User: What chemical problem does this site on the DUF4830 domain-containing protein from Pseudomonadota pose for a nanobody? Here are the sequences, numbered sequentially along each chain rather than by an antibody scheme.

Target: MKYLVATLLLMLLTSCASLPSPQQAAAADYGSYPSNYEQVVKAYYDNTLKDPSSAQYRDIALPKQFWLGNRFTGAQYGYMVCVTLNAKNSYGAYIGFQTDGLLIRDGVVIQYVPKGDWFGKQMC

Starting nanobody: QVQLVESGGGLVQPGGSLRLSCVASGFSSNVVEMNWFRQAPGKEREFVAGVDYQFPSIYYADSVKGRFTVSRDDAKNTVYLQMNSLKPEDTGVYYCKRYDLDLRDFLWGQGTQVTVSS

Predicted complex (target, then binder):
Amino acid sequence: MKYLVATLLLMLLTSCASLPSPQQAAAADYGSYPSNYEQVVKAYYDNTLKDPSSAQYRDIALPKQFWLGNRFTGAQYGYMVCVTLNAKNSYGAYIGFQTDGLLIRDGVVIQYVPKGDWFGKQMC
Amino acid sequence: QVQLVESGGGLVQPGGSLRLSCVASGFSSNVVEMNWFRQAPGKEREFVAGVDYQFPSIYYADSVKGRFTVSRDDAKNTVYLQMNSLKPEDTGVYYCKRYDLDLRDFLWGQGTQVTVSS
């Protein structure tokens, strides 16, 4: 029992949520390429923006294989789309074009990265 | 009109505990994330812990994992940071940062000072 508990604790301590090495990231499963990425992007904002009809899309970049890491829960793998858009806020004002990140996996957005800012790190 | 107010900072000895609160007012319910950052004198702000509301998950910086716990009380529009096993390197001003889709901008609170010193 003591060795089992110690073994479990050691495994937990040594098996923290792992961020991938470059080799692991290269071999990972990123899901299906989202050929309909523009539709997926616009549907996301249609459901989340205060005024979706005001949206002005300057650029919707091509999907790129990408992973977002969290040492607590591990990595999420998908296709990042960097989207530059402007839309009216809750005051009815445009505050400028900004570039967001949308991580897409198997046709759905699985992570939103506002202004490309992943907890203080710029991704777009 | 819209405000984030941090509270719960103070002076504590190494090994002690503090609980920080971040109360949001004047915001809609369209929160994307609420995060804790900290800044020591002469250093850049660094991420500490955060909550994603749209794609529910909790995030921690490596330096605080296992010692800090973030939680939320949606009825009070509040995020908490429970800080245990505090170390001198945890000293700094702790800021709450929020992104709200309705505002389409990041907002910061005023900060609360945490000092870990014997």
């Amino acid at each position: 029992m003591k060795y089992l508990v110690a073994t479990l604790l050691l495994m937990l301590l040594t098996s923290c949520a792992s961020l991938p090495s470059p080799q692991q990231a290269a071999a990972a499963d990123y899901g299906s390429y989202p050929s309909n990425y523009e539709q997926v992007v616009k549907a996301y904002y249609d459901n989340t923006l205060k005024d979706p009809s005001s949206a002005q899309y300057r650029d919707i970049a091509l999907p790129k294989q990408f992973w977002l890491g969290n040492r607590f829960t591990g990595a999420q793998y998908g296709y990042m789309v960097c989207v530059t858009l402007n839309a009216k806020n809750s005051y009815g004002a445009y505050i400028g074009f900004q570039t967001d990140g949308l991580l897409i996996r198997d046709g759905v957005v699985i992570q939103y990265v506002p202004k490309g800012d992943w907890f203080g790190k710029q991704m777009c | 009109q819209v405000q984030l107010v941090e509270s719960g900072g103070g002076l504590v000895q190494p090994g002690g505990s503090l609980r920080l609160s971040c109360v949001a007012s004047g915001f809609s319910s369209n929160v994307v994330e609420m995060n804790w950052f900290r800044q020591a004198p002469g250093k850049e702000r660094e991420f500490v812990a955060g909550v994603d509301y749209q794609f529910p998950s909790i995030y921690y910086a490596d330096s605080v994992k296992g010692r800090f716990t973030v939680s939320r009380d949606d009825a009070k529009n509040t995020v908490y940071l429970q800080m245990n096993s505090l170390k001198p390197e945890d000293t700094g001003v702790y800021y709450c940062k929020r992104y709200d889709l309705d505002l389409r901008d990041f907002l910061w609170g005023q900060g609360t000072q945490v000092t870990v010193s014997s």

Reply: The site spreads across strands and loops where aromatic residues, including the target's Tyr91, Tyr112 and Phe119, sit among polar and charged ones such as Gln111, Lys115 and Asp117. A binder must cover the rings without leaving the polar groups short of partners. All structures and effects here come from computational prediction, not measurement.

User: The first trial is Leu103Gly, in the binder's CDR3. What happens?

Reply: Predicted binding is much weaker. Leu103 rests against the target's Tyr91, whereas glycine only grazes Asn89 and Ile95. Losing that nonpolar cover and loosening the loop probably both cost something.

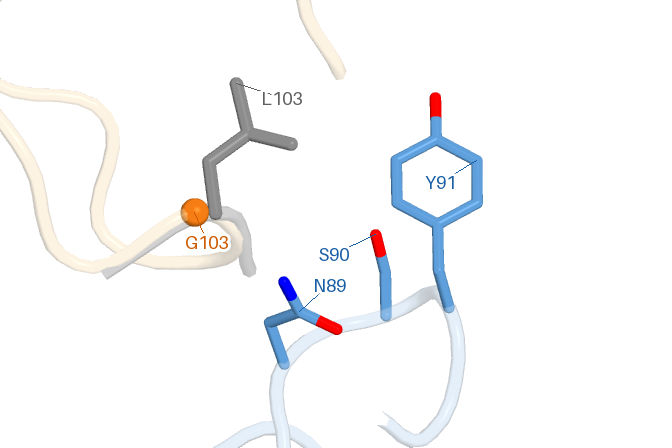
Leu103Gly is shown near the target's Asn89, Ser90 and Tyr91, with the old side chain gray, the new one orange and target residues blue. These views use one predicted model apiece and draw its polar contacts as dashes; a bond that most other predictions lack is treated as absent in the text.

User: What about Asn30Tyr, in CDR1?

Reply: It underperforms the incumbent, still the starting design, by a wide margin in silico. Asn30 brushes the target's Thr48, and tyrosine finds no stable partner. Elsewhere, the binder's Val32 loses contact with the target's Tyr112. The cost may be indirect, since so little is lost at position 30 itself.

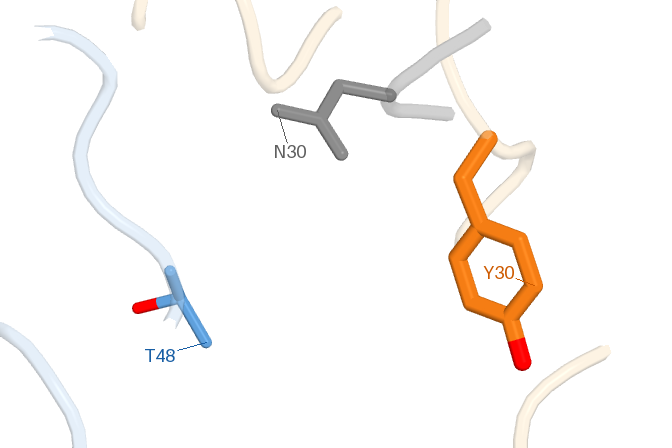
Asn30Tyr is shown with the target's Thr48.

User: How does Asn35Ile/Ile58Phe/Asp102Ile fare, with a replacement in each CDR?

Reply: Predicted affinity is far lower. In the incumbent, Asn35 touches the target's Phe119, Ile58 has a backbone-mediated hydrogen bond with Asn70, and Asp102 bonds with Ser90. The variant has no reliable pose, so its contacts cannot be read and no single replacement can be blamed.

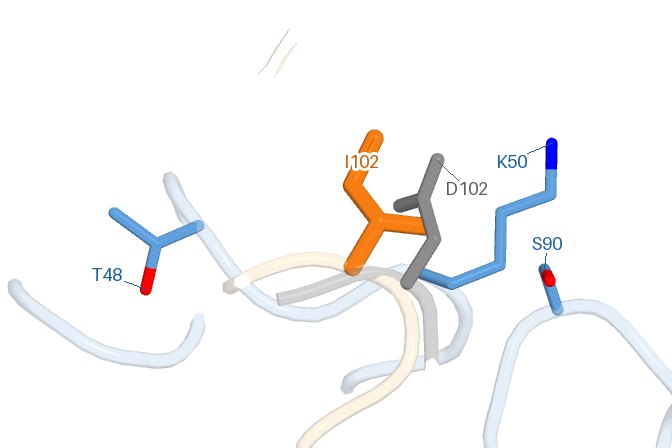
Asp102Ile is shown with the target's Thr48, Lys50 and Ser90.

User: And Tyr59Gln/Asp102Leu/Asp105Trp, across CDR2 and CDR3?

Reply: The modelled interaction gets much weaker, again without a trustworthy pose. Tyr59 normally lies against the target's Asn70, Trp118 and Phe119 and hydrogen-bonds to Gln111, while Asp105 forms a salt bridge with Lys115. Giving up the ring, that charge or Asp102 beside the target's Ser90 could each contribute.

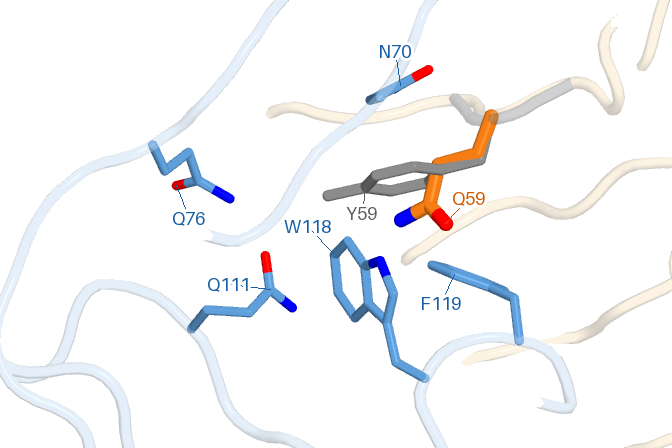
Tyr59Gln is laid onto the earlier design's pose, near the target's Asn70, Gln111, Trp118 and Phe119.

User: What does Glu33Ser do in CDR1?

Reply: Predicted binding is improved, and this becomes the incumbent. Glu33 skims the target's Pro114 and Phe119, while serine makes no lasting contact. The binder's Gln54 also gains packing against the target's Tyr112. A long, charged side chain may simply fit poorly beside those nonpolar rings.

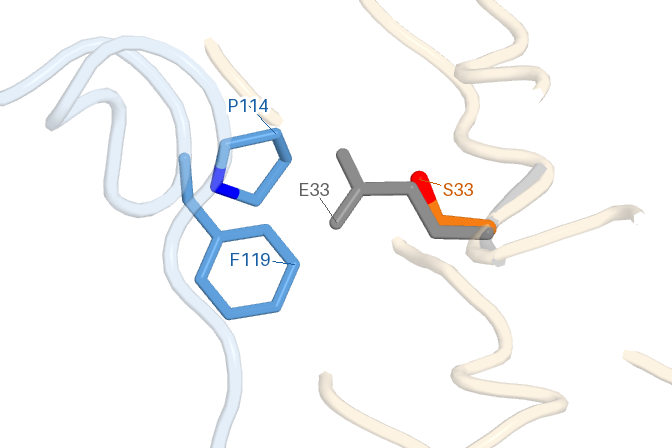
Glu33Ser is shown with the target's Pro114 and Phe119.

User: With Ser33 in place, how does Ile58Thr in CDR2 compare?

Reply: Predicted affinity is lower, so Ile58 stays. Both the old and the new residue merely graze the target's Phe72, and the contacts do not explain the loss.

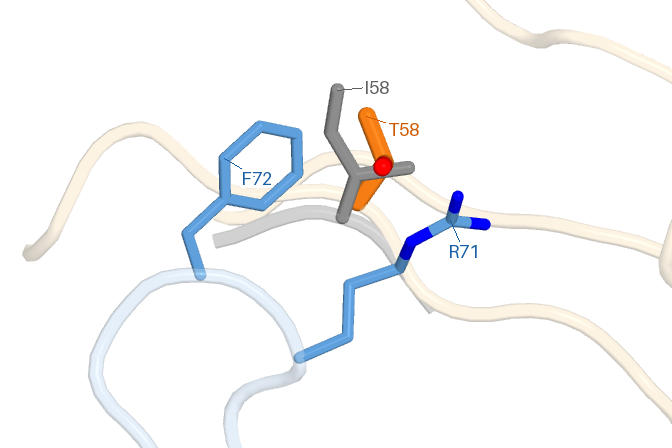
Ile58Thr is shown near the target's Arg71 and Phe72, with the old binder laid onto the new pose.

User: What comes of Asp52Tyr/Arg104Lys/Phe106Leu, in CDR2 and CDR3?

Reply: The combination underperforms in silico and is not kept. The pose shifts, and where Asp52 hardly reaches the target's Gln111, tyrosine meets Pro114, Trp118 and Phe119 and bonds to the Asp117 backbone. Lys104 trades arginine's contacts with Ala87 and Gln98 for Leu49, Asn89 and Ile95. Leu106 keeps Lys115 but lets go of Pro114 and Asp117. The losses may outweigh the new packing, though the effects cannot be separated.

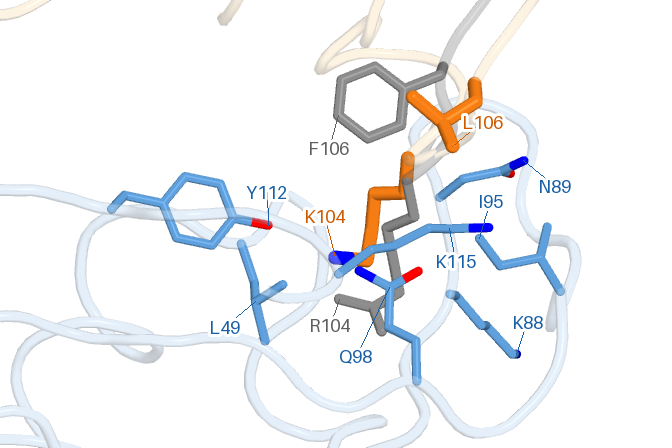
Arg104Lys/Phe106Leu is shown with target residues including Leu49, Asn89, Ile95, Gln98 and Lys115.

User: And Asp52Asn alone?

Reply: Predicted binding is essentially unchanged, and the incumbent stands. Asparagine turns a marginal contact with the target's Gln111 into a hydrogen bond. An amide can both donate and accept, which suits a glutamine partner, but that alone brings no clear gain.

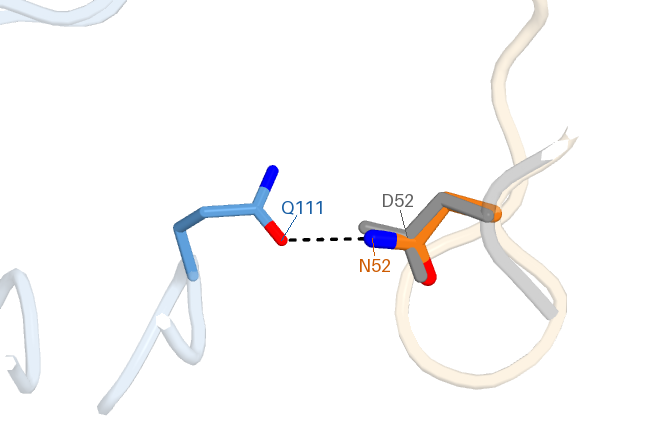
Asp52Asn is shown with the target's Gln111.

User: What if Val32Ile/Asp52Asn/Ile58Thr are made together, in CDR1 and CDR2?

Reply: This variant outperforms the incumbent in silico, and all three replacements are carried forward. Ile32 packs against the target's Tyr112, as valine does. Asn52 bonds to Gln111 and now also meets Trp118 and Phe119, while position 58 goes from grazing Phe72 to a backbone-mediated hydrogen bond with Asn70. Alone, Asn52 is neutral and Thr58 unfavorable, so the gain may come from Ile32 or from the combination.

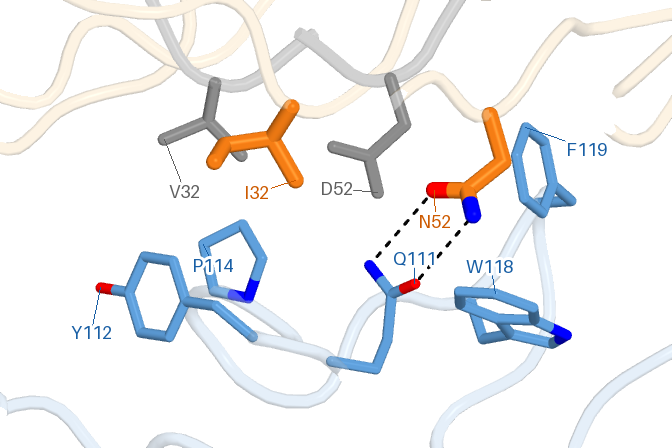
Asp52Asn and Val32Ile are shown with the target's Gln111, Tyr112, Pro114, Trp118 and Phe119.

User: From there, what does Arg104Tyr do in CDR3?

Reply: The modelled interaction gets weaker, so arginine remains. Arg104 lies along the target's Leu49, Ala87, Asn89 and Gln98 and hydrogen-bonds to the Ala87 backbone. Tyrosine adds Leu85 and Ile95 but loses Asn89 and that bond. A long, flexible donor seems to suit this partly polar patch better than a ring.

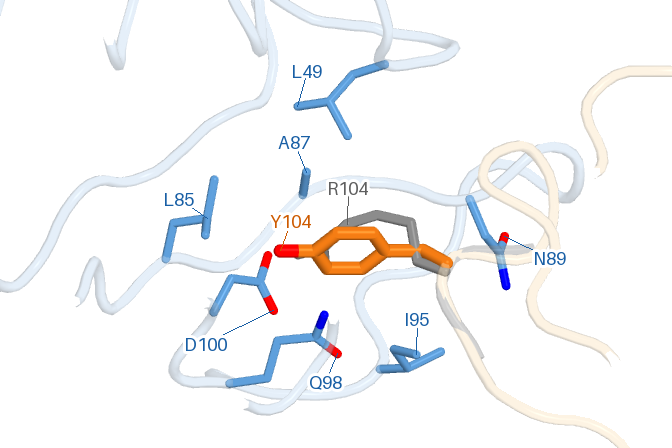
Arg104Tyr is shown with target residues including Leu49, Leu85, Ala87, Asn89 and Ile95.

User: How about Val51Met, in CDR2?

Reply: Predicted binding is reduced, and valine stays. Val51 only brushes the target's Phe119, and methionine holds no steady contact. The neighboring Asn52 loses its packing on the target's Trp118, so the longer side chain may disturb how the loop sits.

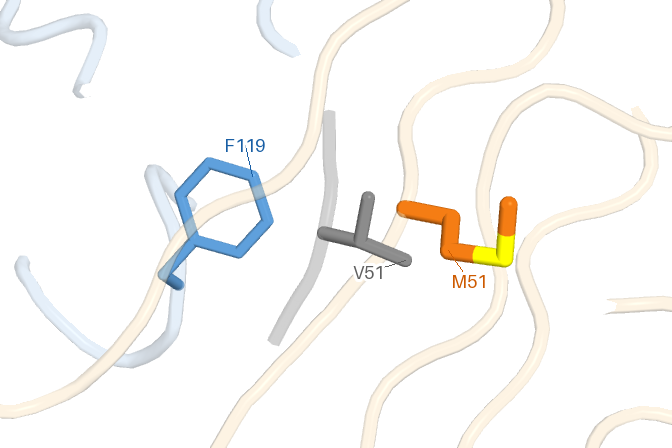
Val51Met is shown with the target's Phe119.

User: What is the effect of Phe106Val, in CDR3?

Reply: It gives lower predicted affinity and is dropped. Phe106 spans the target's Pro114, Lys115 and Asp117, but valine reaches only Lys115, as leucine does in the earlier combination. A broad ring is probably needed to cover this stretch of loop.

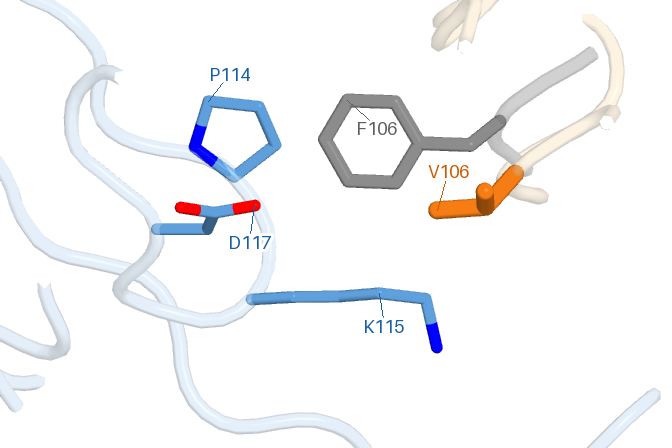
Phe106Val is shown with the target's Pro114, Lys115 and Asp117.

User: And Ser57Gly/Leu103Ile/Phe106Met, in CDR2 and CDR3?

Reply: Predicted binding is far weaker than the incumbent's. Gly57 gives up serine's contact with the target's Thr73 and only skims Asn70. Ile103 preserves leucine's contacts with Asn89 and Tyr91, while Met106 retains Pro114 and Lys115 but loses Asp117. The contacts point toward positions 57 and 106, without isolating either.

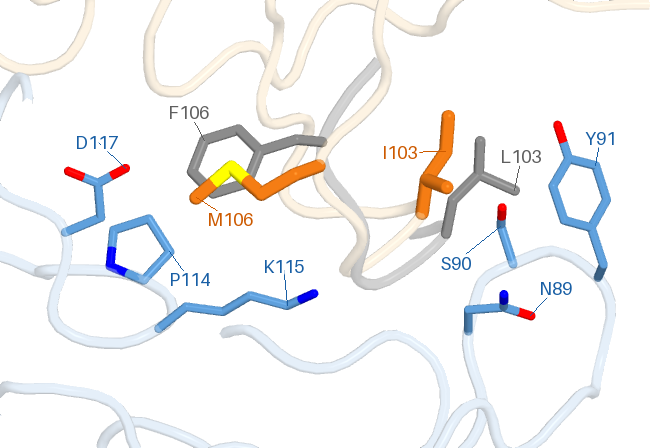
Leu103Ile/Phe106Met is shown with the target's Asn89, Ser90, Tyr91, Pro114, Lys115 and Asp117.

User: What happens with Asn52Asp/Thr58Leu/Asp105Gly, in the same two loops?

Reply: In silico it underperforms severely, with no dependable pose. The replacements remove Asn52 from beside the target's Gln111, Trp118 and Phe119, Thr58 from beside Asn70, and the charge that pairs Asp105 with Lys115. Both variants lacking Asp105 lose a reliable pose, which suggests the salt bridge matters, but both carry other changes.

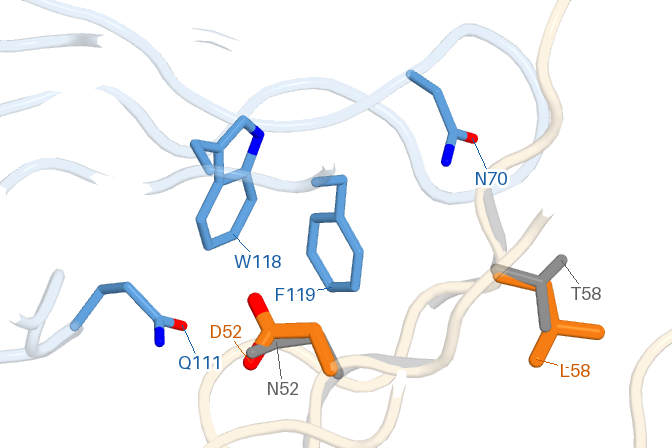
Asn52Asp/Thr58Leu is laid onto the earlier design's pose, with the target's Asn70, Gln111, Trp118 and Phe119.

User: How does Ser33Phe/Ser57Thr/Tyr59Phe do, across CDR1 and CDR2?

Reply: The modelled interaction gets weaker, and the incumbent holds. Phe33 adds the target's Pro114 to the Phe119 contact that serine now makes. Thr57 loosens the contact with Thr73, and Phe59 keeps Asn70, Trp118 and Phe119 but loses Gly69. The pose shifts, and the binder's Asn52 parts from Trp118 and Phe119. Crowding at position 33 is a plausible but unproven cause.

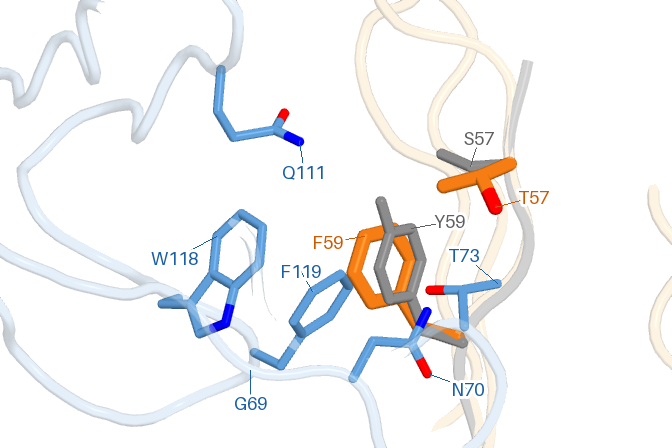
Tyr59Phe/Ser57Thr is shown near the target's Gly69, Asn70, Thr73, Trp118 and Phe119, with the old binder laid onto the new pose.

User: Which design is best overall?

Reply: It is Val32Ile/Glu33Ser/Asp52Asn/Ile58Thr, with a confidently modelled interface and much stronger predicted binding than the start.

Its sequence is: QVQLVESGGGLVQPGGSLRLSCVASGFSSNVISMNWFRQAPGKEREFVAGVNYQFPSTYYADSVKGRFTVSRDDAKNTVYLQMNSLKPEDTGVYYCKRYDLDLRDFLWGQGTQVTVSS

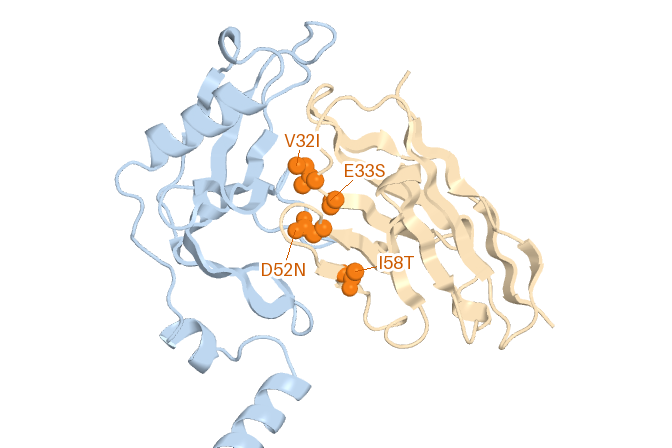
The final complex is shown with the target pale blue, the binder pale orange and side chains that differ from the start as orange spheres.

User: So what does this target want from a binder?

Reply: The predictions favor a CDR3 with nonpolar bulk at 103 against the target's Tyr91, arginine at 104 reaching the Ala87 backbone, and phenylalanine at 106 across Pro114 to Asp117. The binder's Asp105 and Lys97 pair with the target's Lys115 and Asp117, and Asp102 bonds with Ser90, though none is tested alone.

Around the target's Trp118 and Phe119, the favored design has a small, uncharged Ser33 and the rings of Phe55 and Tyr59. Ile32 against the target's Tyr112, Asn52 at Gln111 and Thr58 at Asn70 are supported only as a set.

The predictions argue against glycine at 103, a small side chain at 106, tyrosine at 30 or 104, glutamate at 33 and methionine at 51. An added hydrogen bond or extra packing does not by itself ensure stronger predicted binding.